The target is a DUF86 domain-containing protein from Anaerolineae.

Target sequence: MKSNSDYLRDLAAEVDHLKVFTREGKAAFLKDERTQYAVMMAYMRIGEIAKRLPDEWLNAHPEVEWRAIKGFRDVLIHRYDAILPERVWEAIEKLDILKKAVSALLAVHKDDSHSE

Starting minibinder sequence: SRSQSPSARAFLKGLLDDIEEFGKNEDPDEVIEIVRSVRDAISDDDPELRARARELLERFRARQ

Modelled complex:
């Protein structure tokens, strides 16, 4: 059974994937359909994890637009193929804010000895 | 207790624009669910953008 700390580590891993996938910048991203799919998949996973994490953890970081992240996941699940790549890049512009918040949450919630 | 940033608002408005466009040729039942998800992500302090989402829902419901 996966703990909240396990989900948080999965979230951090997806954020790290996004950093790698987008390191060559916006112009490269807009030209690279394979990377666009990889980024959209990561955001689907991120939004799903955000729906599972305790609200009190998310509310500790109101600088992250958690509602928008969850809503984006719902759109992507249905029609990732119809969303403009420029729209997806708008989410990437907030990635560093998300990464900082997830790192802070990891530091606070390090104890996951309750794994089964 | 917090209104959304201008960039978050622009992002959510852009999603509604994308949905409006691709929804023209889709089953309205599926599009309605997607619009509801975006509406629920919009701040209560943004009545204009929430009204846009409501108008879109009414349009797709009329096509059911």

All structures and binding effects here are computed, and would need confirming by experiment.

## Mutant 1: positions 14 and 34

Can I change the binder's glycine 14 to methionine and isoleucine 34 to tyrosine without losing binding? In the starting design, our first lead, Gly14 in helix 1 makes a backbone hydrogen bond to target Arg87, and Ile34 in helix 2 rests against target Val75 and His78.

Prediction: No, binding likely drops sharply. No reliable bound arrangement emerges. Both mutations add bulk at the interface, so crowding is plausible, but either could be responsible.

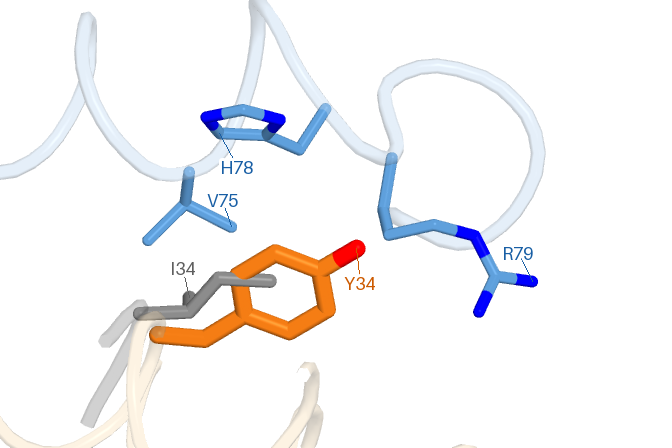
Isoleucine 34 to tyrosine near target Val75, His78 and Arg79, with the old side chain gray, the new one orange and the target's residues blue. In every panel, a dashed line is a polar contact in that particular model; a bond that most other predictions lack is treated as absent in the text.

## Mutant 2: position 34

Can the isoleucine 34 to tryptophan mutant out-bind the current lead? This time only the residue facing target Val75 and His78 changes.

Prediction: No, it falls far short. Trp34 keeps His78 and reaches Arg79 but leaves Val75, which binder Ile19 now contacts. The broad, rigid ring probably fits poorly in a space suited to a compact aliphatic side chain.

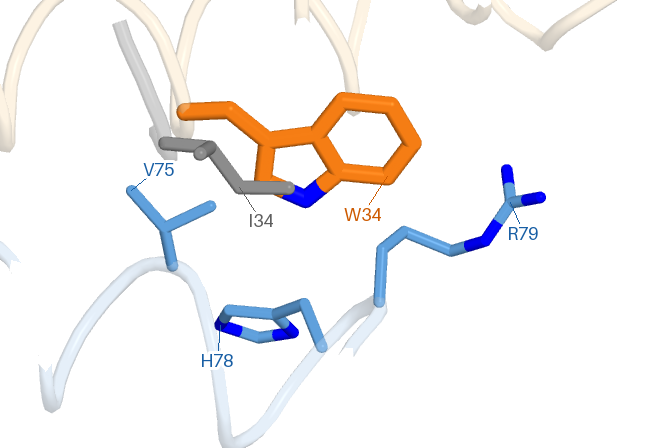
Isoleucine 34 to tryptophan, with target Val75, His78 and Arg79.

## Mutant 3: positions 15 and 43

Does changing leucine 15 to alanine and serine 43 to threonine raise binding? Leu15, in helix 1, lies against target Phe72, Val75 and Arg87, while Ser43, in a loop, only grazes target Arg67.

Prediction: It doesn't; it lowers it greatly, and the binder finds no convincing placement. Alanine is too short to cover the same hydrophobic patch, making it the likelier cause, though its effect is not isolated.

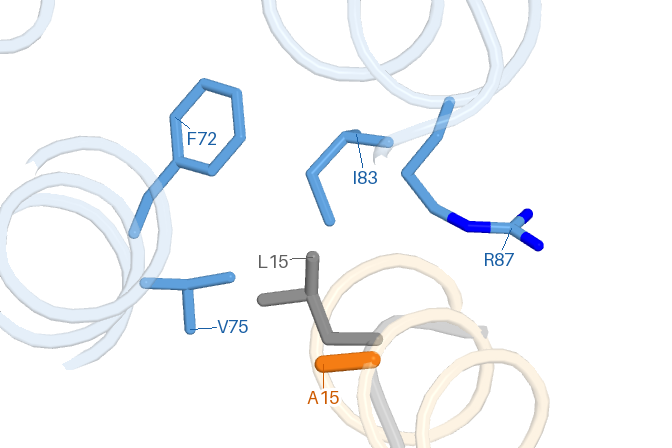
Leucine 15 to alanine, overlaid on the earlier design's pose, with target Phe72, Val75, Ile83 and Arg87.

## Mutant 4: positions 15 and 37

Do leucine 15 to arginine and serine 37 to alanine enhance affinity over the current lead? Leu15 covers target Phe72, Val75 and Arg87, and Ser37, in helix 2, hydrogen-bonds to target Asp74.

Prediction: No, affinity is much diminished. The complex cannot be modelled with confidence. Arginine would bring positive charge into a hydrophobic patch beside Arg87, and alanine lacks the hydroxyl that bonds to Asp74. Both may contribute.

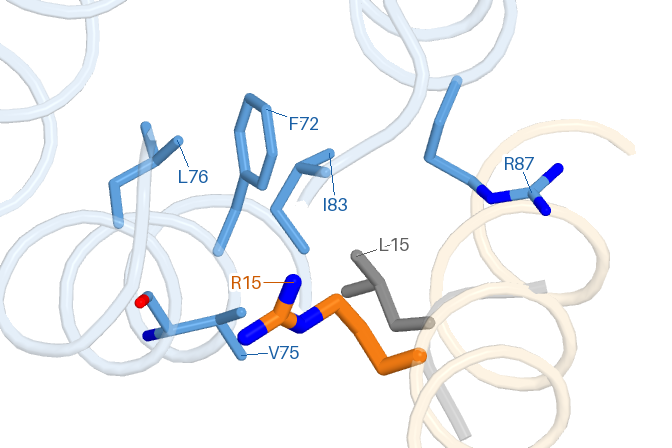
Leucine 15 to arginine, overlaid on the earlier design's pose, with target Phe72, Val75, Leu76, Ile83 and Arg87.

## Mutant 5: positions 11 and 30

Are phenylalanine 11 to leucine and glutamate 30 to isoleucine expected to increase affinity? Phe11, in helix 1, nestles among target Phe72, Arg87, Glu90 and Ala91. Glu30, in helix 2, leans on target His78.

Prediction: No; a large decrease is expected. Leu11 keeps Phe72 and Arg87 and makes a backbone hydrogen bond to Glu90, but loses the packing against Glu90 and Ala91. Ile30 still meets His78. Leucine may underfill the site, although losing the charge at position 30 could also matter.

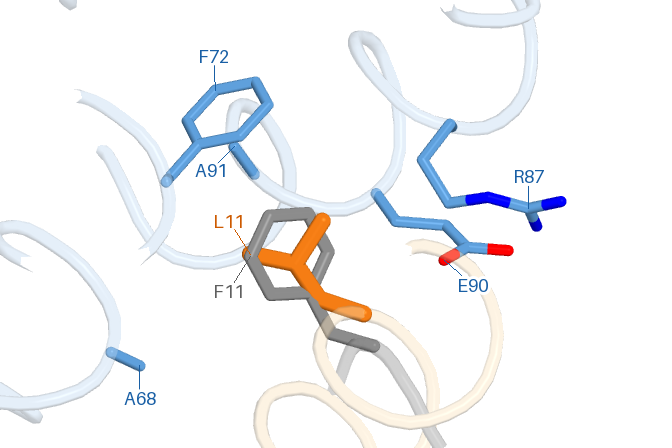
Phenylalanine 11 to leucine, with target Ala68, Phe72, Arg87, Glu90 and Ala91.

## Mutant 6: positions 10 and 26

Can I order alanine 10 to tyrosine with glutamate 26 to tyrosine and keep binding? Ala10, in helix 1, just brushes target Glu90. Glu26, in the loop after that helix, forms a salt bridge with target Arg79.

Prediction: No, binding likely falls steeply. Tyr10 lies on Glu90, and Tyr26 contacts Arg79, Asp81 and Ala82, hydrogen-bonding to the Asp81 backbone. Binder Leu15 gains Ile83 and Asp18 gains Leu84, but the salt bridge disappears, binder Phe22 leaves Arg79, and Ala41 leaves Arg67. The added contacts apparently cannot make up for those lost.

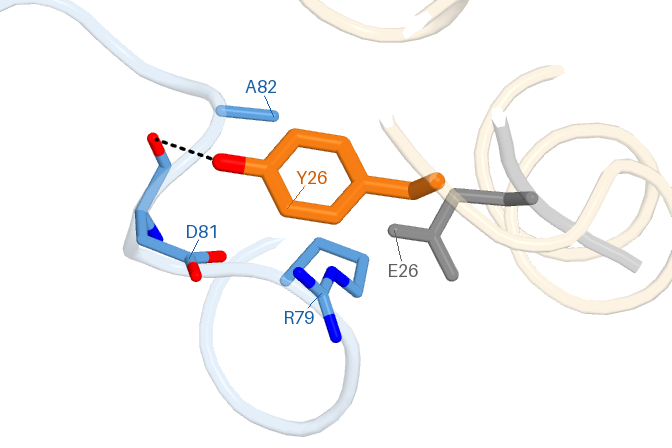
Glutamate 26 to tyrosine, with target Arg79, Asp81 and Ala82.

## Mutant 7: position 10

Can the alanine 10 to glutamate mutant out-bind the current lead? The alanine sits at the fringe, scarcely reaching target Glu90.

Prediction: No, it roughly ties. Glu10 is just as peripheral, probably letting its charge face solvent. New contacts from binder Asp18 to target Leu84 and binder Glu33 to target His78 bring no clear benefit.

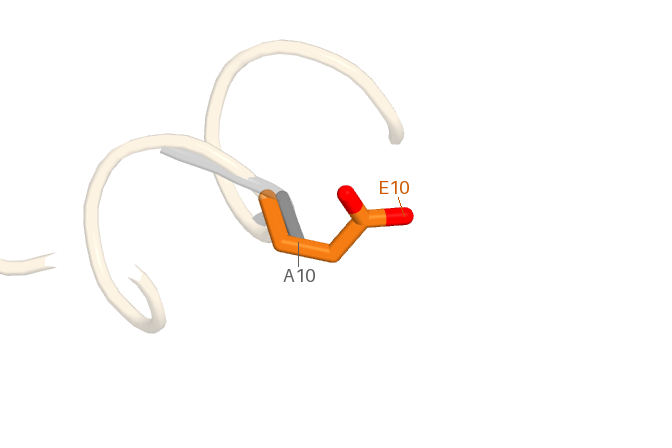
Alanine 10 to glutamate, with no target residue close enough to be drawn.

## Mutant 8: positions 2 and 11

Does changing arginine 2 to asparagine and phenylalanine 11 to tyrosine raise binding? Arg2, in the N-terminal loop, lies along target Pro62 and Glu63, while Phe11 occupies the site bounded by target Phe72, Arg87, Glu90 and Ala91.

Prediction: It doesn't; it lowers it drastically, leaving no dependable model of the complex. Tyrosine's hydroxyl may lack room or a bonding partner, but the shorter residue at position 2 is also a suspect.

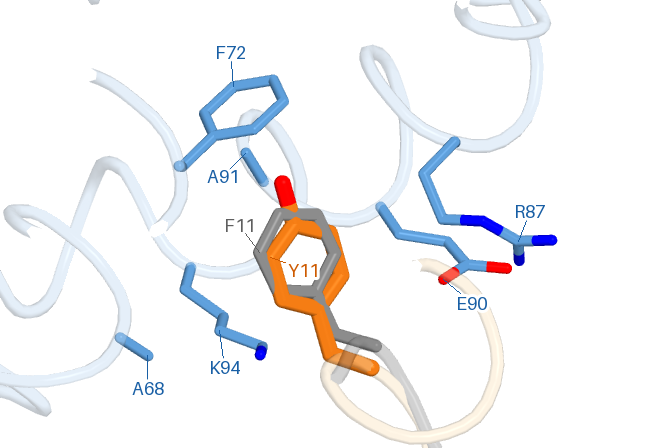
Phenylalanine 11 to tyrosine, with target Ala68, Phe72, Arg87, Glu90, Ala91 and Lys94.

## Mutant 9: positions 11 and 19

Does phenylalanine 11 to tyrosine, now paired with isoleucine 19 to methionine, enhance affinity? Phe11 sits against target Phe72 and its neighbors, whereas Ile19, further along helix 1, only skims target Val75.

Prediction: No, affinity is strongly diminished, and the binding mode is again unresolved. Tyr11 is common to this mutant and the previous one, which suggests the site rejects the hydroxyl, although tyrosine is never tested alone.

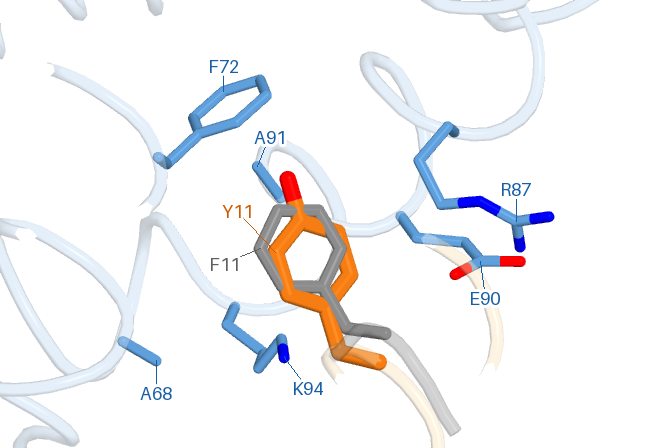
Phenylalanine 11 to tyrosine in this mutant, among target Ala68, Phe72, Arg87, Glu90, Ala91 and Lys94.

## Mutant 10: positions 38 and 50

Are valine 38 to arginine and arginine 50 to phenylalanine expected to increase affinity? Val38, in helix 2, lightly touches target Val75. Arg50, in helix 3, sits near the likewise positive target Arg67.

Prediction: No; a large decrease is expected, with no trustworthy docking. Removing a possible repulsion is not enough. A long, charged Arg38 may crowd the Val75 patch, or either mutation may disturb the binder's fold.

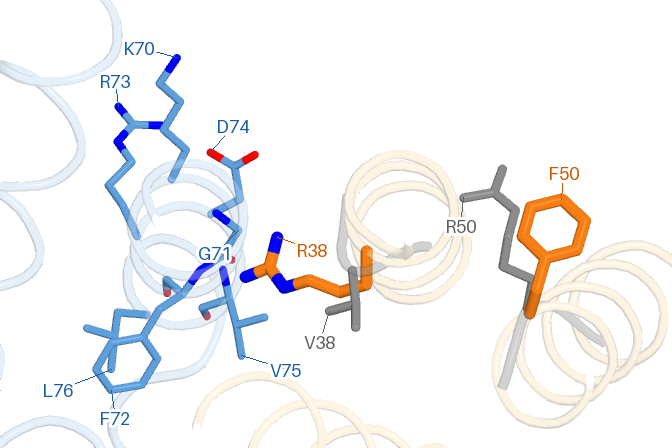
Valine 38 to arginine and arginine 50 to phenylalanine, overlaid on the earlier design's pose, with target Lys70 through Leu76.

## Mutant 11: positions 2 and 12

Can I order arginine 2 to isoleucine with leucine 12 to methionine without sacrificing binding? Arg2 contacts target Pro62 and Glu63, and Leu12, in helix 1, covers target Ala68.

Prediction: Yes, binding should hold steady. Ile2 keeps Pro62 but not Glu63, and Met12 still covers Ala68, as suits another flexible hydrophobic residue. Binder Ser37 loses its hydrogen bond to Asp74, perhaps offset by new contacts from binder Ala8, Leu15 and Asp18 to Glu65, Ile83 and Leu84, respectively. The starting design remains the lead.

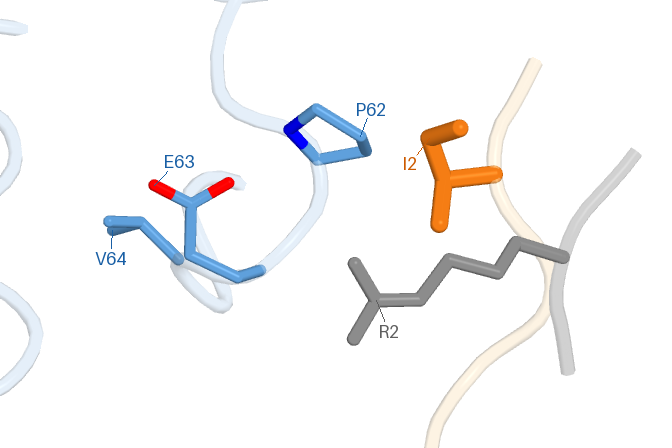
Arginine 2 to isoleucine, with target Pro62, Glu63 and Val64.

## Mutant 12: positions 8 and 57

Can alanine 8 to glycine with leucine 57 to isoleucine out-bind the current lead? Ala8, early in helix 1, presses against target Glu65. Leu57, in helix 3, has no consistent contact with the target.

Prediction: Yes, it can, and both mutations carry forward. Gly8 only brushes Glu65 and Lys94, and Ile57 stays off the interface. Near target Arg67, binder Ile42 loses a backbone hydrogen bond and Arg50 is no longer close. A subtle repositioning may ease charge repulsion, but the contacts do not clearly explain the gain or show which mutation supplies it.

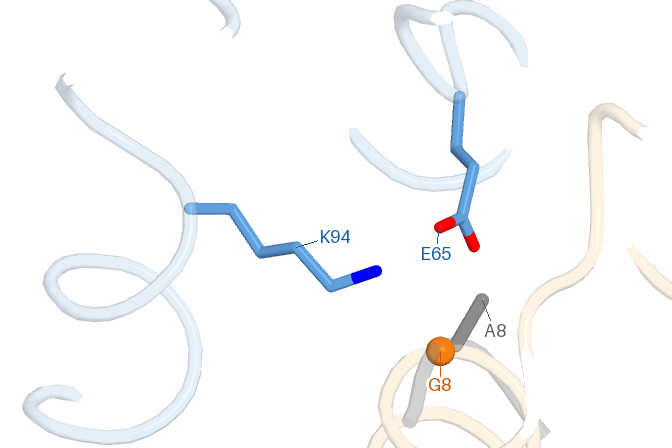
Alanine 8 to glycine, with target Glu65 and Lys94.

## Mutant 13: position 34

Does changing isoleucine 34 to leucine raise binding over the current lead? The isoleucine rests on target Val75 and His78.

Prediction: It does, and Leu34 joins the lead. It keeps His78 and trades Val75 for Asp74, while binder Asp40 loses a backbone hydrogen bond to Arg67. Leucine branches further from the backbone and favors helices, so it may improve the fit without the bulk of an aromatic ring.

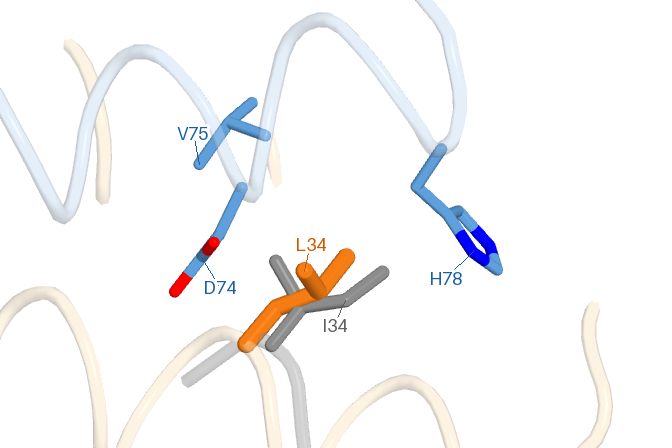
Isoleucine 34 to leucine, with target Asp74, Val75 and His78.

## Mutant 14: positions 1 and 26

Do serine 1 to isoleucine and glutamate 26 to alanine enhance affinity? In the current lead, Ser1 hardly reaches target Pro62, while Glu26 hydrogen-bonds to target His78 and pairs with Arg79.

Prediction: No, affinity is diminished. Neither new residue holds a contact with the target. Binder Phe22 leaves Val75 and His78, and Glu30 leaves His78, though Leu15 gains Ile83 and Asp18 gains Leu84. As in mutant 6, losing the Glu26 carboxylate is the probable cost, but both mutants carry a second mutation.

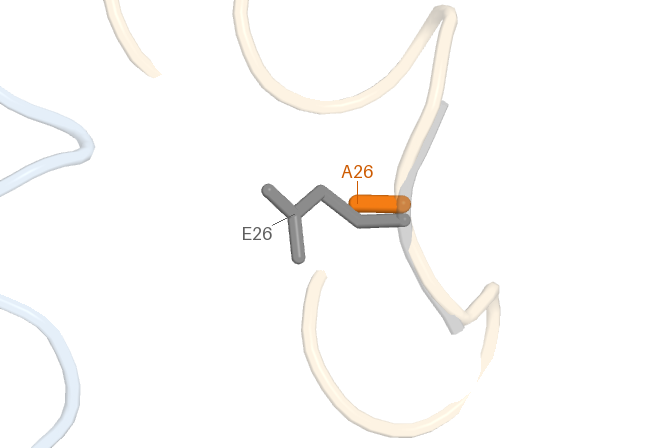
Glutamate 26 to alanine, with the old binder overlaid on the new pose and no target residue close enough to be drawn.

## Mutant 15: position 19

Is isoleucine 19 to valine expected to increase affinity? In the current lead, Ile19 sits against target Val75.

Prediction: No; little change is expected, and the lead keeps isoleucine. Val19 preserves the contact, suggesting that the extra carbon adds little here.

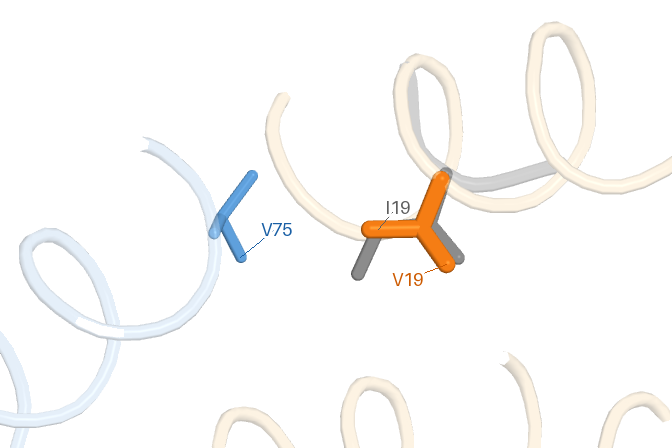
Isoleucine 19 to valine, with target Val75.

## Mutant 16: position 15

Can I order leucine 15 to tryptophan without worrying about binding? In the current lead, Leu15 is tucked against target Phe72 and Arg87.

Prediction: No, binding likely drops severely, and no credible bound structure appears. This mutation stands alone, so the loss belongs to position 15. Together with the alanine and arginine mutants, it suggests a site needing a hydrophobic side chain of about leucine's size.

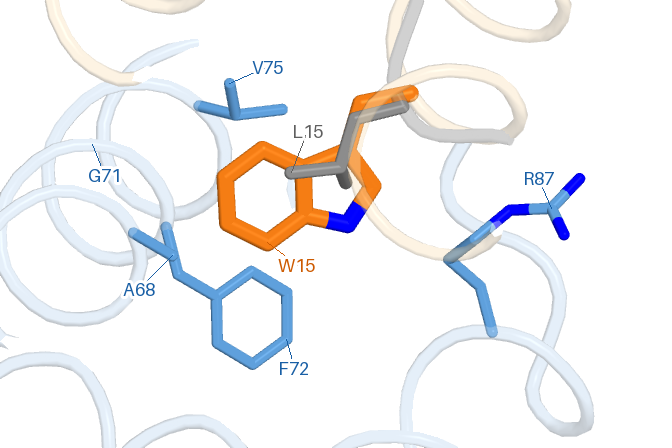
Leucine 15 to tryptophan, with target Ala68, Gly71, Phe72, Val75 and Arg87.

## Mutant 17: positions 4 and 10

Can glutamine 4 to asparagine with alanine 10 to arginine out-bind the current lead? Gln4, in the N-terminal loop, grazes target Glu65, and Ala10 does the same to target Glu90.

Prediction: Yes, it can, and both mutations are kept. Asn4 hydrogen-bonds to Glu65, and binder Arg2 gains packing against Pro62, so the shorter amide may help seat the loop. Arg10 remains at the margin of Glu90. It might add some electrostatic attraction, though glutamate here made little difference, and the two mutations are not separated.

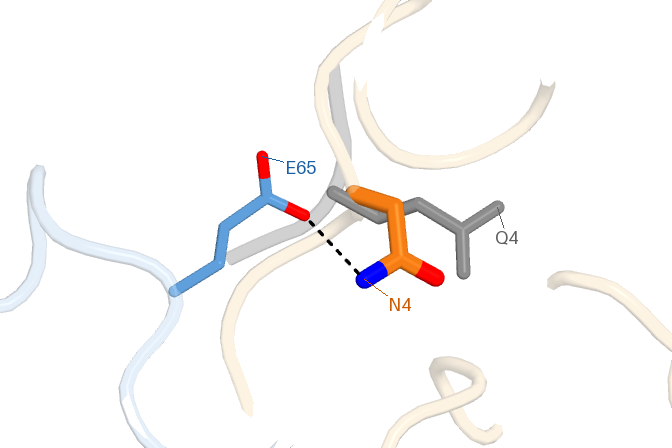
Glutamine 4 to asparagine, with target Glu65.

## What this target wants

Mutant 17 is the best design overall, with predicted binding far better than the start and a confidently modelled interface. It combines glutamine 4 to asparagine, alanine 8 to glycine, alanine 10 to arginine, isoleucine 34 to leucine and leucine 57 to isoleucine.

Final sequence: SRSNSPSGRRFLKGLLDDIEEFGKNEDPDEVIELVRSVRDAISDDDPELRARARELIERFRARQ

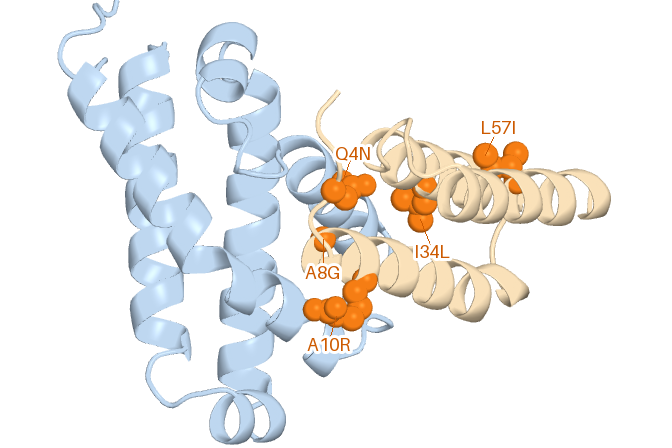
The final complex, with the target pale blue, the binder pale orange and the side chains that differ from the start as orange spheres.

The predictions favor a closely fitted hydrophobic center: binder Phe11 among target Phe72, Arg87, Glu90 and Ala91, binder Leu15 on target Phe72 and Arg87, and binder Leu34 on target Asp74 and His78. Binder Phe22 extends this surface over target Val75, His78, Arg79 and Ala82, though it is never mutated. Positions 12 and 19 appear to tolerate similar hydrophobic replacements.

Around that center, the modelled interface pairs polar side chains with the target's charges: binder Glu26 with Arg79, Asp18 with Arg87, Ser37 with Asp74, Asn4 with Glu65, and Ser5 and Ser7 with Lys94. Their individual contributions are not isolated. Position 10 seems to accept either charge.

The predictions argue most directly against tryptophan at binder positions 15 and 34. Paired mutations also caution against alanine or arginine at 15, leucine or tyrosine at 11, added bulk at 14 or 38, and removing the negative charge at 26.